An antibody Fv against formate dehydrogenase subunit delta

The starting design is an antibody Fv whose heavy chain (HC) and light chain (LC) sit together on a largely helical face of bacterial formate dehydrogenase subunit delta. All structures, and all judgments of whether a substitution strengthens, weakens or preserves binding, are computed rather than measured.

Target sequence: MRTQREQLLVMLNQIIDNNSYDRSPEQTADATATHLQKFWARSMKQQIIAYMDEDGSELCETGRLAVQKLQSI

Starting design: VH: QVQLVESGPALVKPTQTLTLTCSFSGFSLSPDDPIVSWIRQPPGKALEWLALIFDPRFKIYSSSLKTRLTISKDTSKSQVVLTMTNMDPVDTATYYCARILDDDDDGDNGFELWGRGTLVTVSS VL: QPVLTQPPSASGTPGQRVTISCSGSSSNFGLDYVSWYQQVPGTAPKLLIYGDNKRPSGVPDRFSGSKSATSASLAISGLQSEDEADYYCAALVRGLGDAWVFGGGTKLTVL

This is the structural model for those sequences.
């Protein structure tokens, strides 16, 4: 059974994969953060930010960069 | 008053590249450019989403058509351009551009303002 | 590929309430916001509902939307003859790269 956190991580990683073509990790993180900002519900954004702040161990490097960029918006 | 107008050829031959332009009028400076999307509708069939663009760094394409589509924005001309390669008769449709309603940071978007559409027929 | 399934047709008489369903095939559908569009034949679509249940300015309150984990519903109360049109649901479907998907459309006939 997939937890809420696991569901968000799967979706985040799919967005990262979709934005990684012909881009650096920094560029991918920028595009991913913009996607989360514009298309994720506020509660989902709050949950992924909280996960990064509390543990974040299952965020890949690009994912951590994207969530950091989202938080600074 | 804000309007969107699609322009492009009414007739395209198979294998040719289609270029469509979405022009804005009533546009003024804002914090961000409008999020613009292209949607098509074959005669008598359902709407099909094609692509969207926020700014030059962020574009999303339909997965099934991704290899055939390019979207770009020219802010100096208040235009968004869609290019679709290798046209086929099944691509015959009315093509719309639409602005996404960006209410806030809650992700509850919708296509709030649509152009009138332009019919593109692909036939030899 | 994710699919939004709508009944191909619906009907009602003036003054009645009609509902149009929209079923999502994705396991993440409950997280997806749904929007609804009205298309009078020969015209561009018009946004009726966004964010599952919000109405943009100028849309009458007899149009309402609701959402569950597996389906969304558009309700039209006090049905009027000008409501005869095609109705589409749409969602930004999460998972497979986050693509907008439209339902197949429902032709509403006002008897």
């Amino acid at each position: 059974m997939r937890t809420q956190r696991e569901q968000l991580l799967v979706m985040l990683n799919q967005i990262i994969d979709n934005n990684s073509y012909d881009r650096s990790p920094e560029q991918t993180a920028d595009a991913t953060a913009t996607h989360l900002q514009k298309f994720w519900a506020r509660s989902m954004k709050q949950q992924i930010i909280a996960y990064m702040d509390e543990d974040g161990s299952e965020l890949c490097e690009t994912g951590r960069l994207a969530v950091q960029k989202l938080q600074s918006i | 008053q804000v309007q969107l107008v699609e322009s492009g050829p009414a007739l395209v031959k198979p294998t040719q590249t289609l270029t469509l332009t979405c022009s804005f009028s009533g546009f003024s400076l804002s914090p961000d450019d409008p999020i613009v999307s292209w949607i098509r509708q074959p005669p008598g069939k359902a709407l099909e989403w094609l692509a969207l663009i926020f700014d030059p760094r962020f574009k999303i394409y339909s997965s099934s058509l991704k290899t055939r589509l390019t979207i770009s924005k020219d802010t100096s001309k208040s235009q968004v351009v869609l290019t679709m390669t290798n046209m086929d008769p099944v691509d015959t449709a009315t093509y719309y551009c639409a602005r996404i309603l960006d209410d806030d940071d809650d992700g509850d978007n919708g296509f709030e303002l649509w152009g009138r559409g332009t019919l593109v027929t692909v036939s030899s | 590929q994710p699919v939004l399934t709508q009944p191909p047709s619906a009907s009602g008489t003036p003054g009645q309430r009609v509902t149009i369903s929209c079923s999502g095939s994705s396991s993440n559908f409950g997280l997806d916001y749904v929007s609804w569009y009205q298309q009078v034949p020969g015209t561009a679509p018009k946004l009726l509902i966004y964010g599952d249940n919000k109405r943009p300015s100028g849309v009458p309150d007899r149009f309402s939307g609701s959402k569950s984990a597996t389906s969304a519903s558009l309700a039209i109360s006090g049905l009027q003859s000008e409501d005869e049109a095609d109705y589409y649901c749409a969602a930004l479907v999460r998972g497979l790269g986050d693509a907008w998907v439209f339902g197949g459309g429902t032709k509403l006939t006002v008897l």

Numbering is sequential along each chain, and residues without an HC or LC label belong to the target. Phe39 lies at the centre of the site, surrounded by HC Leu52, HC Phe58, HC Ile60, HC Asn109 and LC Leu92. The acidic CDR-H3 loop meets Lys38, Arg42 and Lys45, while CDR-L1 reaches Gln7 and Met11. Each mutant is built on and compared with the reference, the best design so far.

Mutant 1 changes HC asparagine 109 to methionine and LC aspartate 98 to threonine. The asparagine rests against Phe39, and the aspartate hydrogen-bonds to His35. Predicted affinity is essentially unchanged, and the reference stands. The methionine touches both Lys38 and Phe39, while the threonine meets His35 without the hydrogen bond, so a gain may offset a loss.

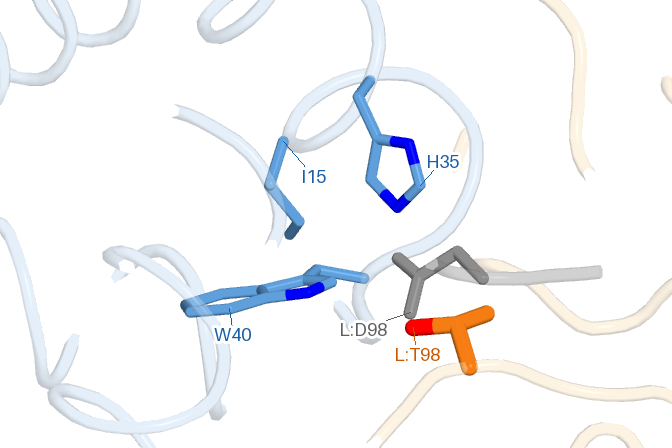
LC aspartate 98 (gray) to threonine (orange), with target residues Ile15, His35 and Trp40 in blue. Here and below, any dashes link polar atoms that lie close in one sampled model; the text follows the consensus of the predictions, so the two can differ.

Mutant 2 combines HC isoleucine 60 to serine, HC asparagine 109 to serine and LC asparagine 28 to proline. Both HC residues contact Phe39, and the LC residue hydrogen-bonds to Gln7. The predicted effect is strongly negative. No reliable pose emerges, but serines would plausibly cover less of Phe39, and proline cannot donate a hydrogen bond.

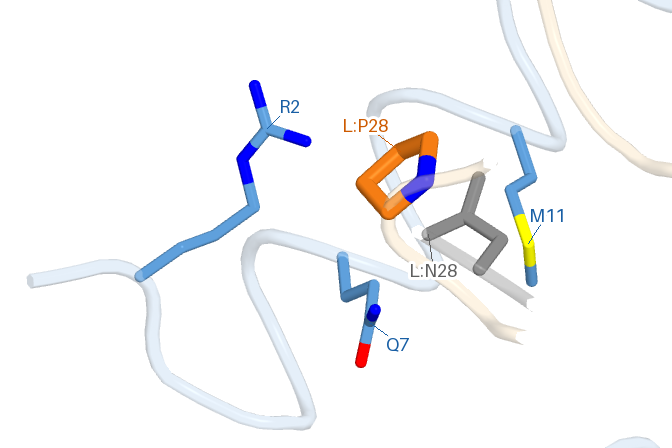
LC asparagine 28 to proline, overlaid on the reference pose near Gln7 and Met11.

Mutant 3 changes HC isoleucine 60 to phenylalanine, HC aspartate 104 to tyrosine and HC aspartate 106 to leucine. The isoleucine touches Phe39, HC Asp104 grazes Arg42, and HC Asp106 holds that arginine by a salt bridge and a hydrogen bond to its backbone. The mutant underperforms badly in silico. Its placement is uncertain, though removing negative charge beside Arg42 is a possible cause.

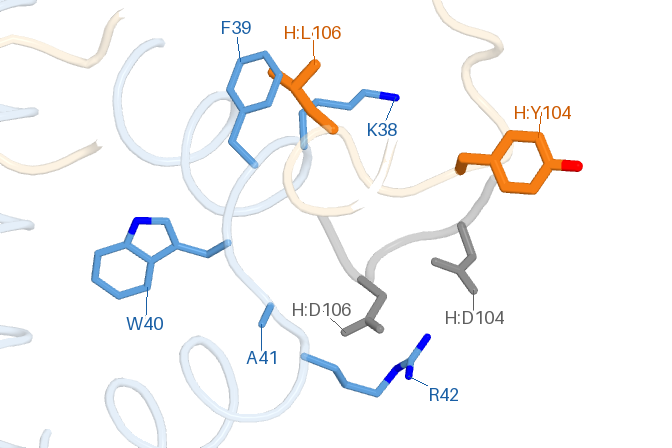
HC aspartate 106 to leucine and HC aspartate 104 to tyrosine, overlaid on the reference pose beside Lys38 through Arg42.

In mutant 4, HC leucine 52 to tryptophan alters a contact with Phe39, and LC tyrosine 33 to phenylalanine one with Ala41. Predicted affinity decreases. The new contacts cannot be assigned with confidence; tryptophan may crowd Phe39, but the missing hydroxyl could also matter.

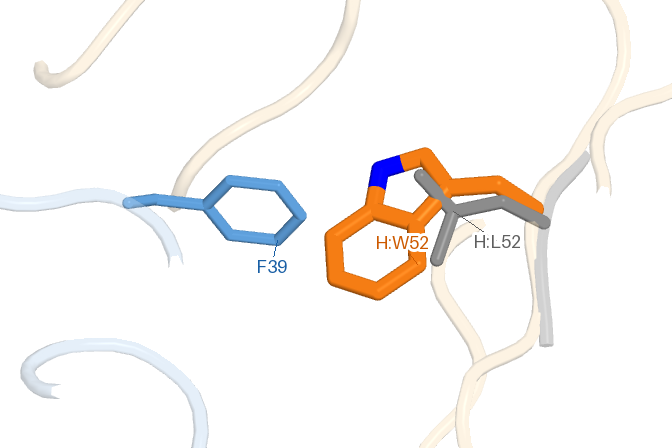
HC leucine 52 to tryptophan, superposed on the reference pose beside Phe39.

Mutant 5 carries HC phenylalanine 54 to tyrosine, HC aspartate 106 to tyrosine and LC leucine 92 to methionine. The phenylalanine lies against Thr34 and Lys38, the aspartate pairs with Arg42, and the leucine touches Phe39. The combination is expected to hurt considerably. Without a dependable model of the complex, loss of the charge pair is only one candidate explanation.

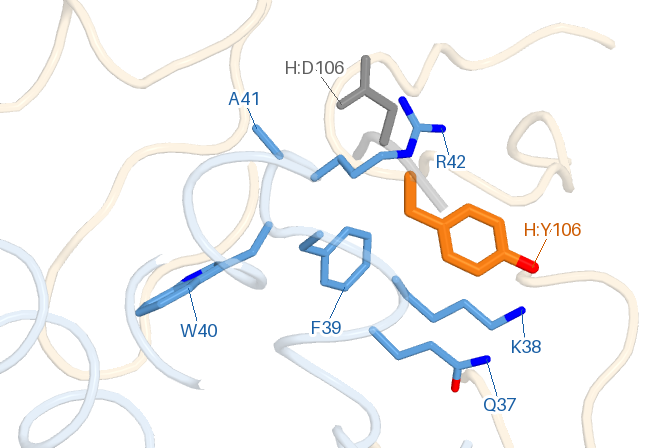
HC aspartate 106 to tyrosine, superposed on the reference pose beside Gln37 through Arg42.

Mutant 6 changes HC arginine 57 to aspartate, HC phenylalanine 58 to tyrosine and HC aspartate 102 to glutamate. The arginine makes a backbone hydrogen bond to Arg23, the phenylalanine contacts Thr34, His35 and Phe39, and the aspartate forms a salt bridge with Lys38. Predicted affinity increases, and all three substitutions enter the reference. HC Tyr58 hydrogen-bonds to Asn19 and His35 and rests on Ala31. HC Glu102 keeps the salt bridge and adds packing against Lys38, while HC Asp57 only brushes Arg23. A ring tipped with a hydroxyl seems suited to this partly polar patch, although its contribution is not isolated.

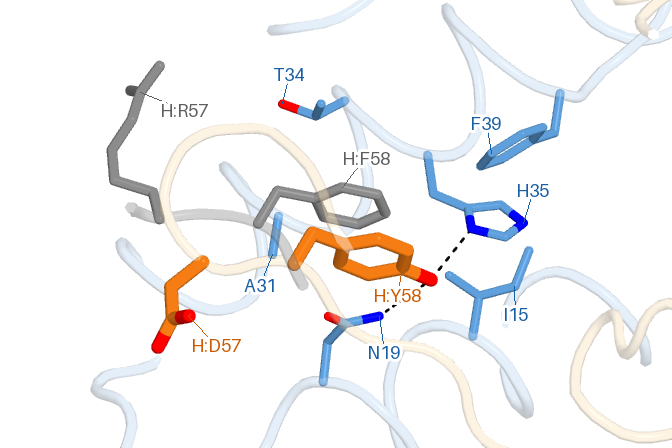
HC phenylalanine 58 to tyrosine and HC arginine 57 to aspartate, with Asn19, Ala31, His35 and Phe39.

Mutant 7 pairs HC glutamate 102 to isoleucine with HC glycine 107 to asparagine. The glutamate bridges to Lys38, and the glycine lightly touches Lys38, Phe39 and Trp40. Predicted affinity decreases sharply. The asparagine hydrogen-bonds to the backbone of Gln37, Lys38 and Trp40, but the salt bridge disappears, as does the bond from HC Asp106 to the Arg42 backbone. The loop may accommodate the pair poorly.

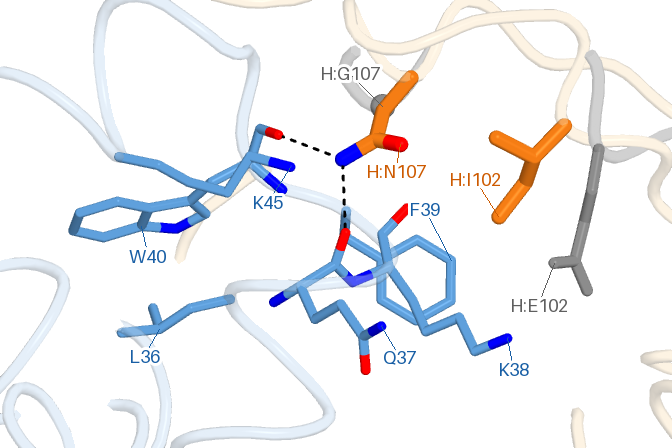
HC glycine 107 to asparagine and HC glutamate 102 to isoleucine, with Gln37 through Trp40.

Mutant 8 makes only the substitution of HC glutamate 102 to isoleucine, again replacing the partner of Lys38. It underperforms the reference in silico. The isoleucine contacts Lys38 and Phe39, and Phe39 loses HC Ile35 and HC Leu52 as neighbours while gaining LC Trp100. Either the missing charge or this repacking could be responsible.

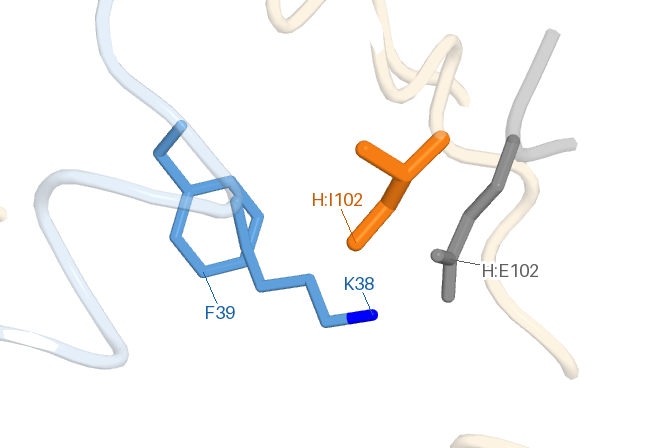
HC glutamate 102 to isoleucine, with Lys38 and Phe39.

Mutant 9 joins HC glycine 107 to asparagine with LC alanine 99 to leucine. The glycine skims Lys38 through Trp40, and the alanine has no stable target contact. The predicted effect is positive, and this becomes the reference. The asparagine again bonds to the backbone of Gln37, Lys38 and Trp40, while the leucine makes no lasting contact. An amide suits the exposed backbone at a helix end, but mutant 7 has the same bonds, so any benefit apparently depends on context, and the leucine may contribute indirectly. HC Glu102 loses its salt bridge here, suggesting that the bridge itself is dispensable.

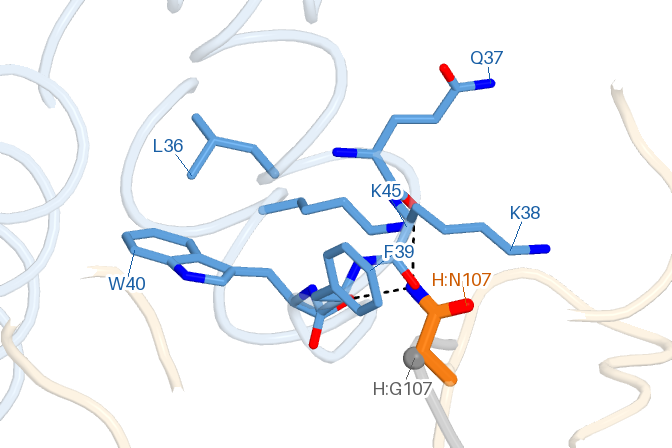
HC glycine 107 to asparagine, with Gln37 through Trp40.

Mutant 10 changes HC aspartate 33 to glycine and HC leucine 52 to phenylalanine. The aspartate grazes Lys38, and the leucine abuts Phe39. The pair is expected to hurt substantially. The glycine has no stable contact, and although the new ring still meets Phe39, HC Ile60 no longer does. As in mutant 4, an aromatic residue may be too bulky here, though glycine could also loosen CDR-H1.

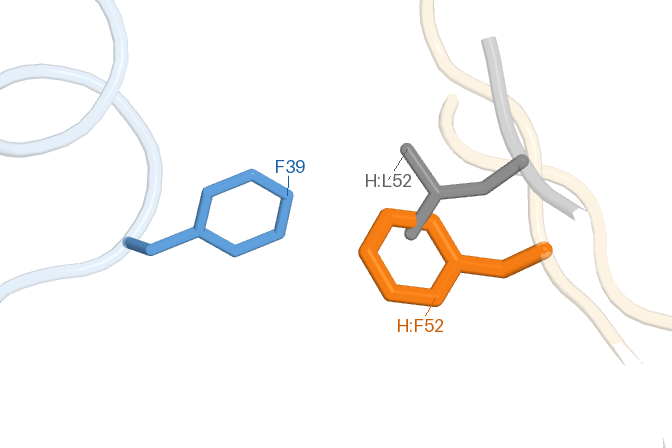
HC leucine 52 to phenylalanine, with Phe39.

Mutant 11 combines HC aspartate 106 to tryptophan with LC serine 27 to asparagine. The aspartate bonds to the backbone of Arg42, and the serine's backbone bonds to Gln7. Predicted affinity falls steeply. No pose is well defined, but every replacement of HC Asp106 so far accompanies a large loss, consistent with a need for a small acidic residue.

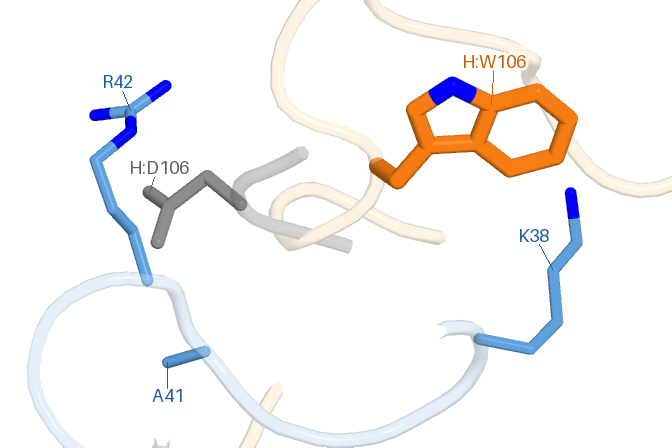
HC aspartate 106 to tryptophan, overlaid on the reference pose with Lys38, Ala41 and Arg42.

In mutant 12, HC isoleucine 35 to glutamine replaces a neighbour of Phe39, and HC phenylalanine 54 to glutamate replaces the ring against Thr34 and Lys38. It underperforms by a wide margin in silico. Its geometry is unresolved, but polar groups are probably poor substitutes for this hydrophobic packing, even beside a lysine.

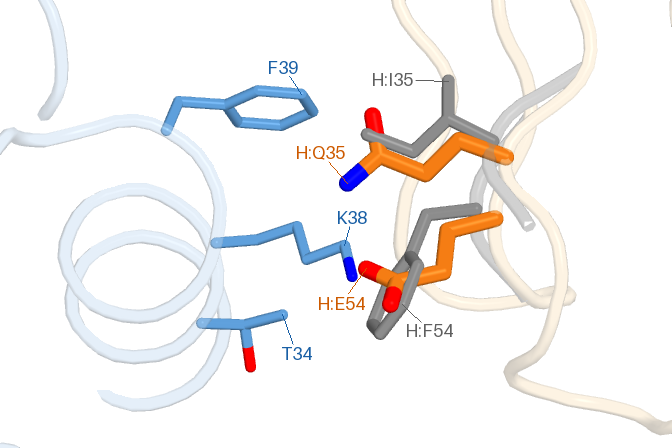
HC phenylalanine 54 to glutamate and HC isoleucine 35 to glutamine, overlaid on the reference pose with Thr34, Lys38 and Phe39.

Mutant 13 changes HC aspartate 105 to asparagine and LC glycine 95 to tyrosine. The aspartate makes a salt bridge with Arg42 and a backbone hydrogen bond to Lys45, while the glycine just reaches Gln14. The predicted effect is large and negative. With no trustworthy pose, the lost charge cannot be separated from possible strain in CDR-L3.

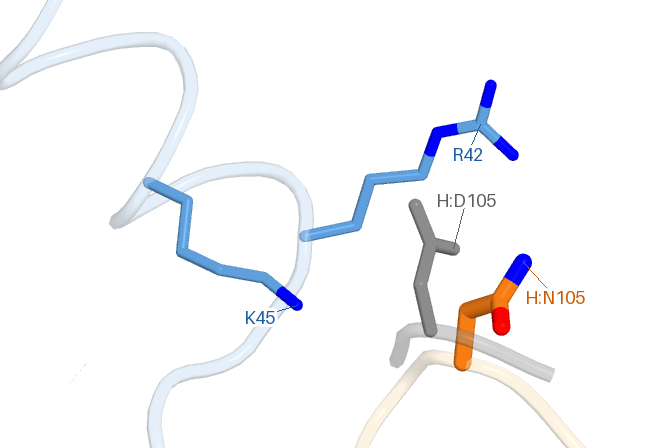
HC aspartate 105 to asparagine, with Arg42 and Lys45.

Mutant 14 carries HC isoleucine 60 to valine, HC aspartate 105 to serine and LC aspartate 98 to tyrosine, at positions engaging Phe39, Arg42 and His35, respectively. Predicted affinity decreases greatly. The binding mode is uncertain, although the removal of charge near Arg42 is shared with mutant 13 and may contribute to both results.

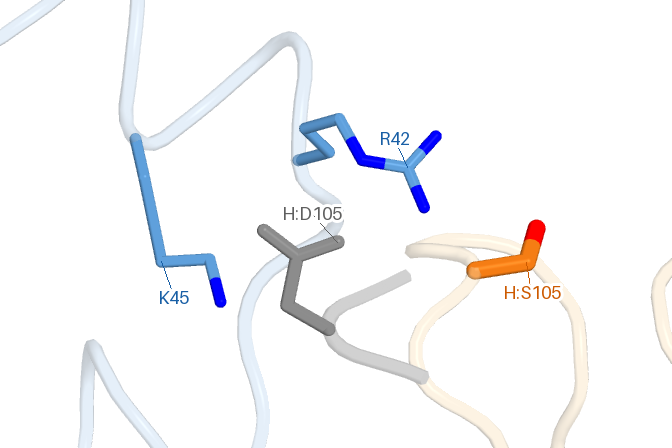
HC aspartate 105 to serine, superposed on the reference pose with Arg42 and Lys45.

Mutant 15 has one substitution, LC leucine 31 to valine, at a residue lying against Gln4 and Met11. It is expected to hurt severely. The valine makes no stable target contact, and HC Asp106 also loses its hold on Arg42. The shorter side chain probably cannot reach the helix, with consequences that spread across the interface.

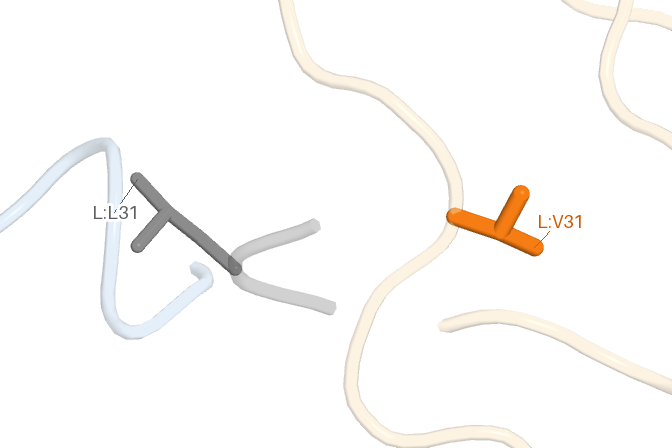
LC leucine 31 to valine, with the reference binder laid onto the mutant's pose.

Mutant 16 changes LC valine 93 to aspartate, at a position with no persistent target contact. It far outperforms the reference in silico and replaces it. The aspartate has no such contact either, yet HC Asp33 gains a backbone hydrogen bond to Lys38, and HC Tyr58 recovers the Asn19 contacts seen in mutant 6. Local contacts do not explain the gain; an effect on loop conformation is possible.

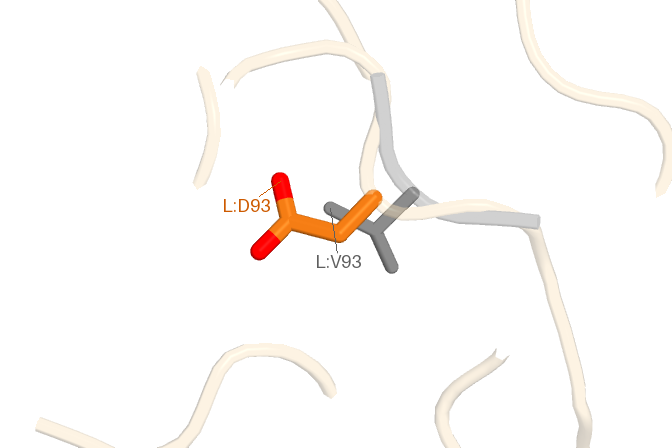
LC valine 93 to aspartate, with no target residue near enough to show.

Mutant 16 is the best design overall, with predicted affinity far above the start and a confidently modelled interface. It retains HC Asp57, HC Tyr58, HC Glu102, HC Asn107, LC Asp93 and LC Leu99.

Final design: VH: QVQLVESGPALVKPTQTLTLTCSFSGFSLSPDDPIVSWIRQPPGKALEWLALIFDPDYKIYSSSLKTRLTISKDTSKSQVVLTMTNMDPVDTATYYCARILEDDDDNDNGFELWGRGTLVTVSS VL: QPVLTQPPSASGTPGQRVTISCSGSSSNFGLDYVSWYQQVPGTAPKLLIYGDNKRPSGVPDRFSGSKSATSASLAISGLQSEDEADYYCAALDRGLGDLWVFGGGTKLTVL

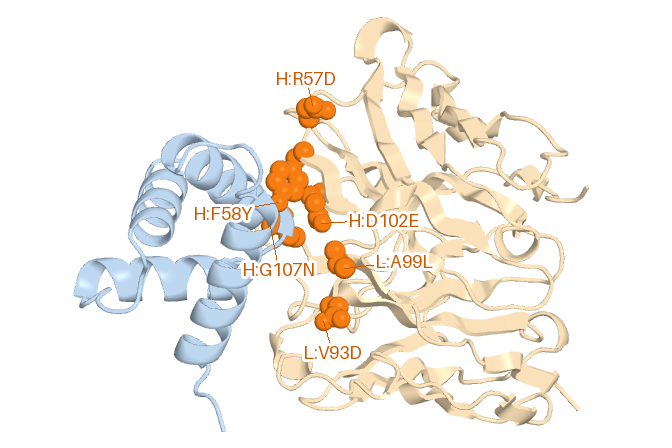
The final complex, with the target pale blue, the binder pale orange and the substituted side chains as orange spheres.

Against this target, the predictions favor a close hydrophobic enclosure for Phe39, built from aliphatic residues at HC 35, HC 52, HC 60 and LC 92 and a ring at HC 54. Around it they favor tyrosine at HC 58 for Asn19 and His35, aspartates at HC 104 to 106 facing Arg42, and the reach of leucine at LC 31 toward Met11. Asparagine at HC 107 suits the backbone of Gln37, Lys38 and Trp40, at least alongside HC Glu102 and LC Leu99, and aspartate at LC 93 is expected to help indirectly. Single substitutions argue against valine at LC 31 and isoleucine at HC 102. Combined substitutions argue, less decisively, against aromatic bulk at HC 52, polar replacements in the hydrophobic enclosure and loss of negative charge near Arg42.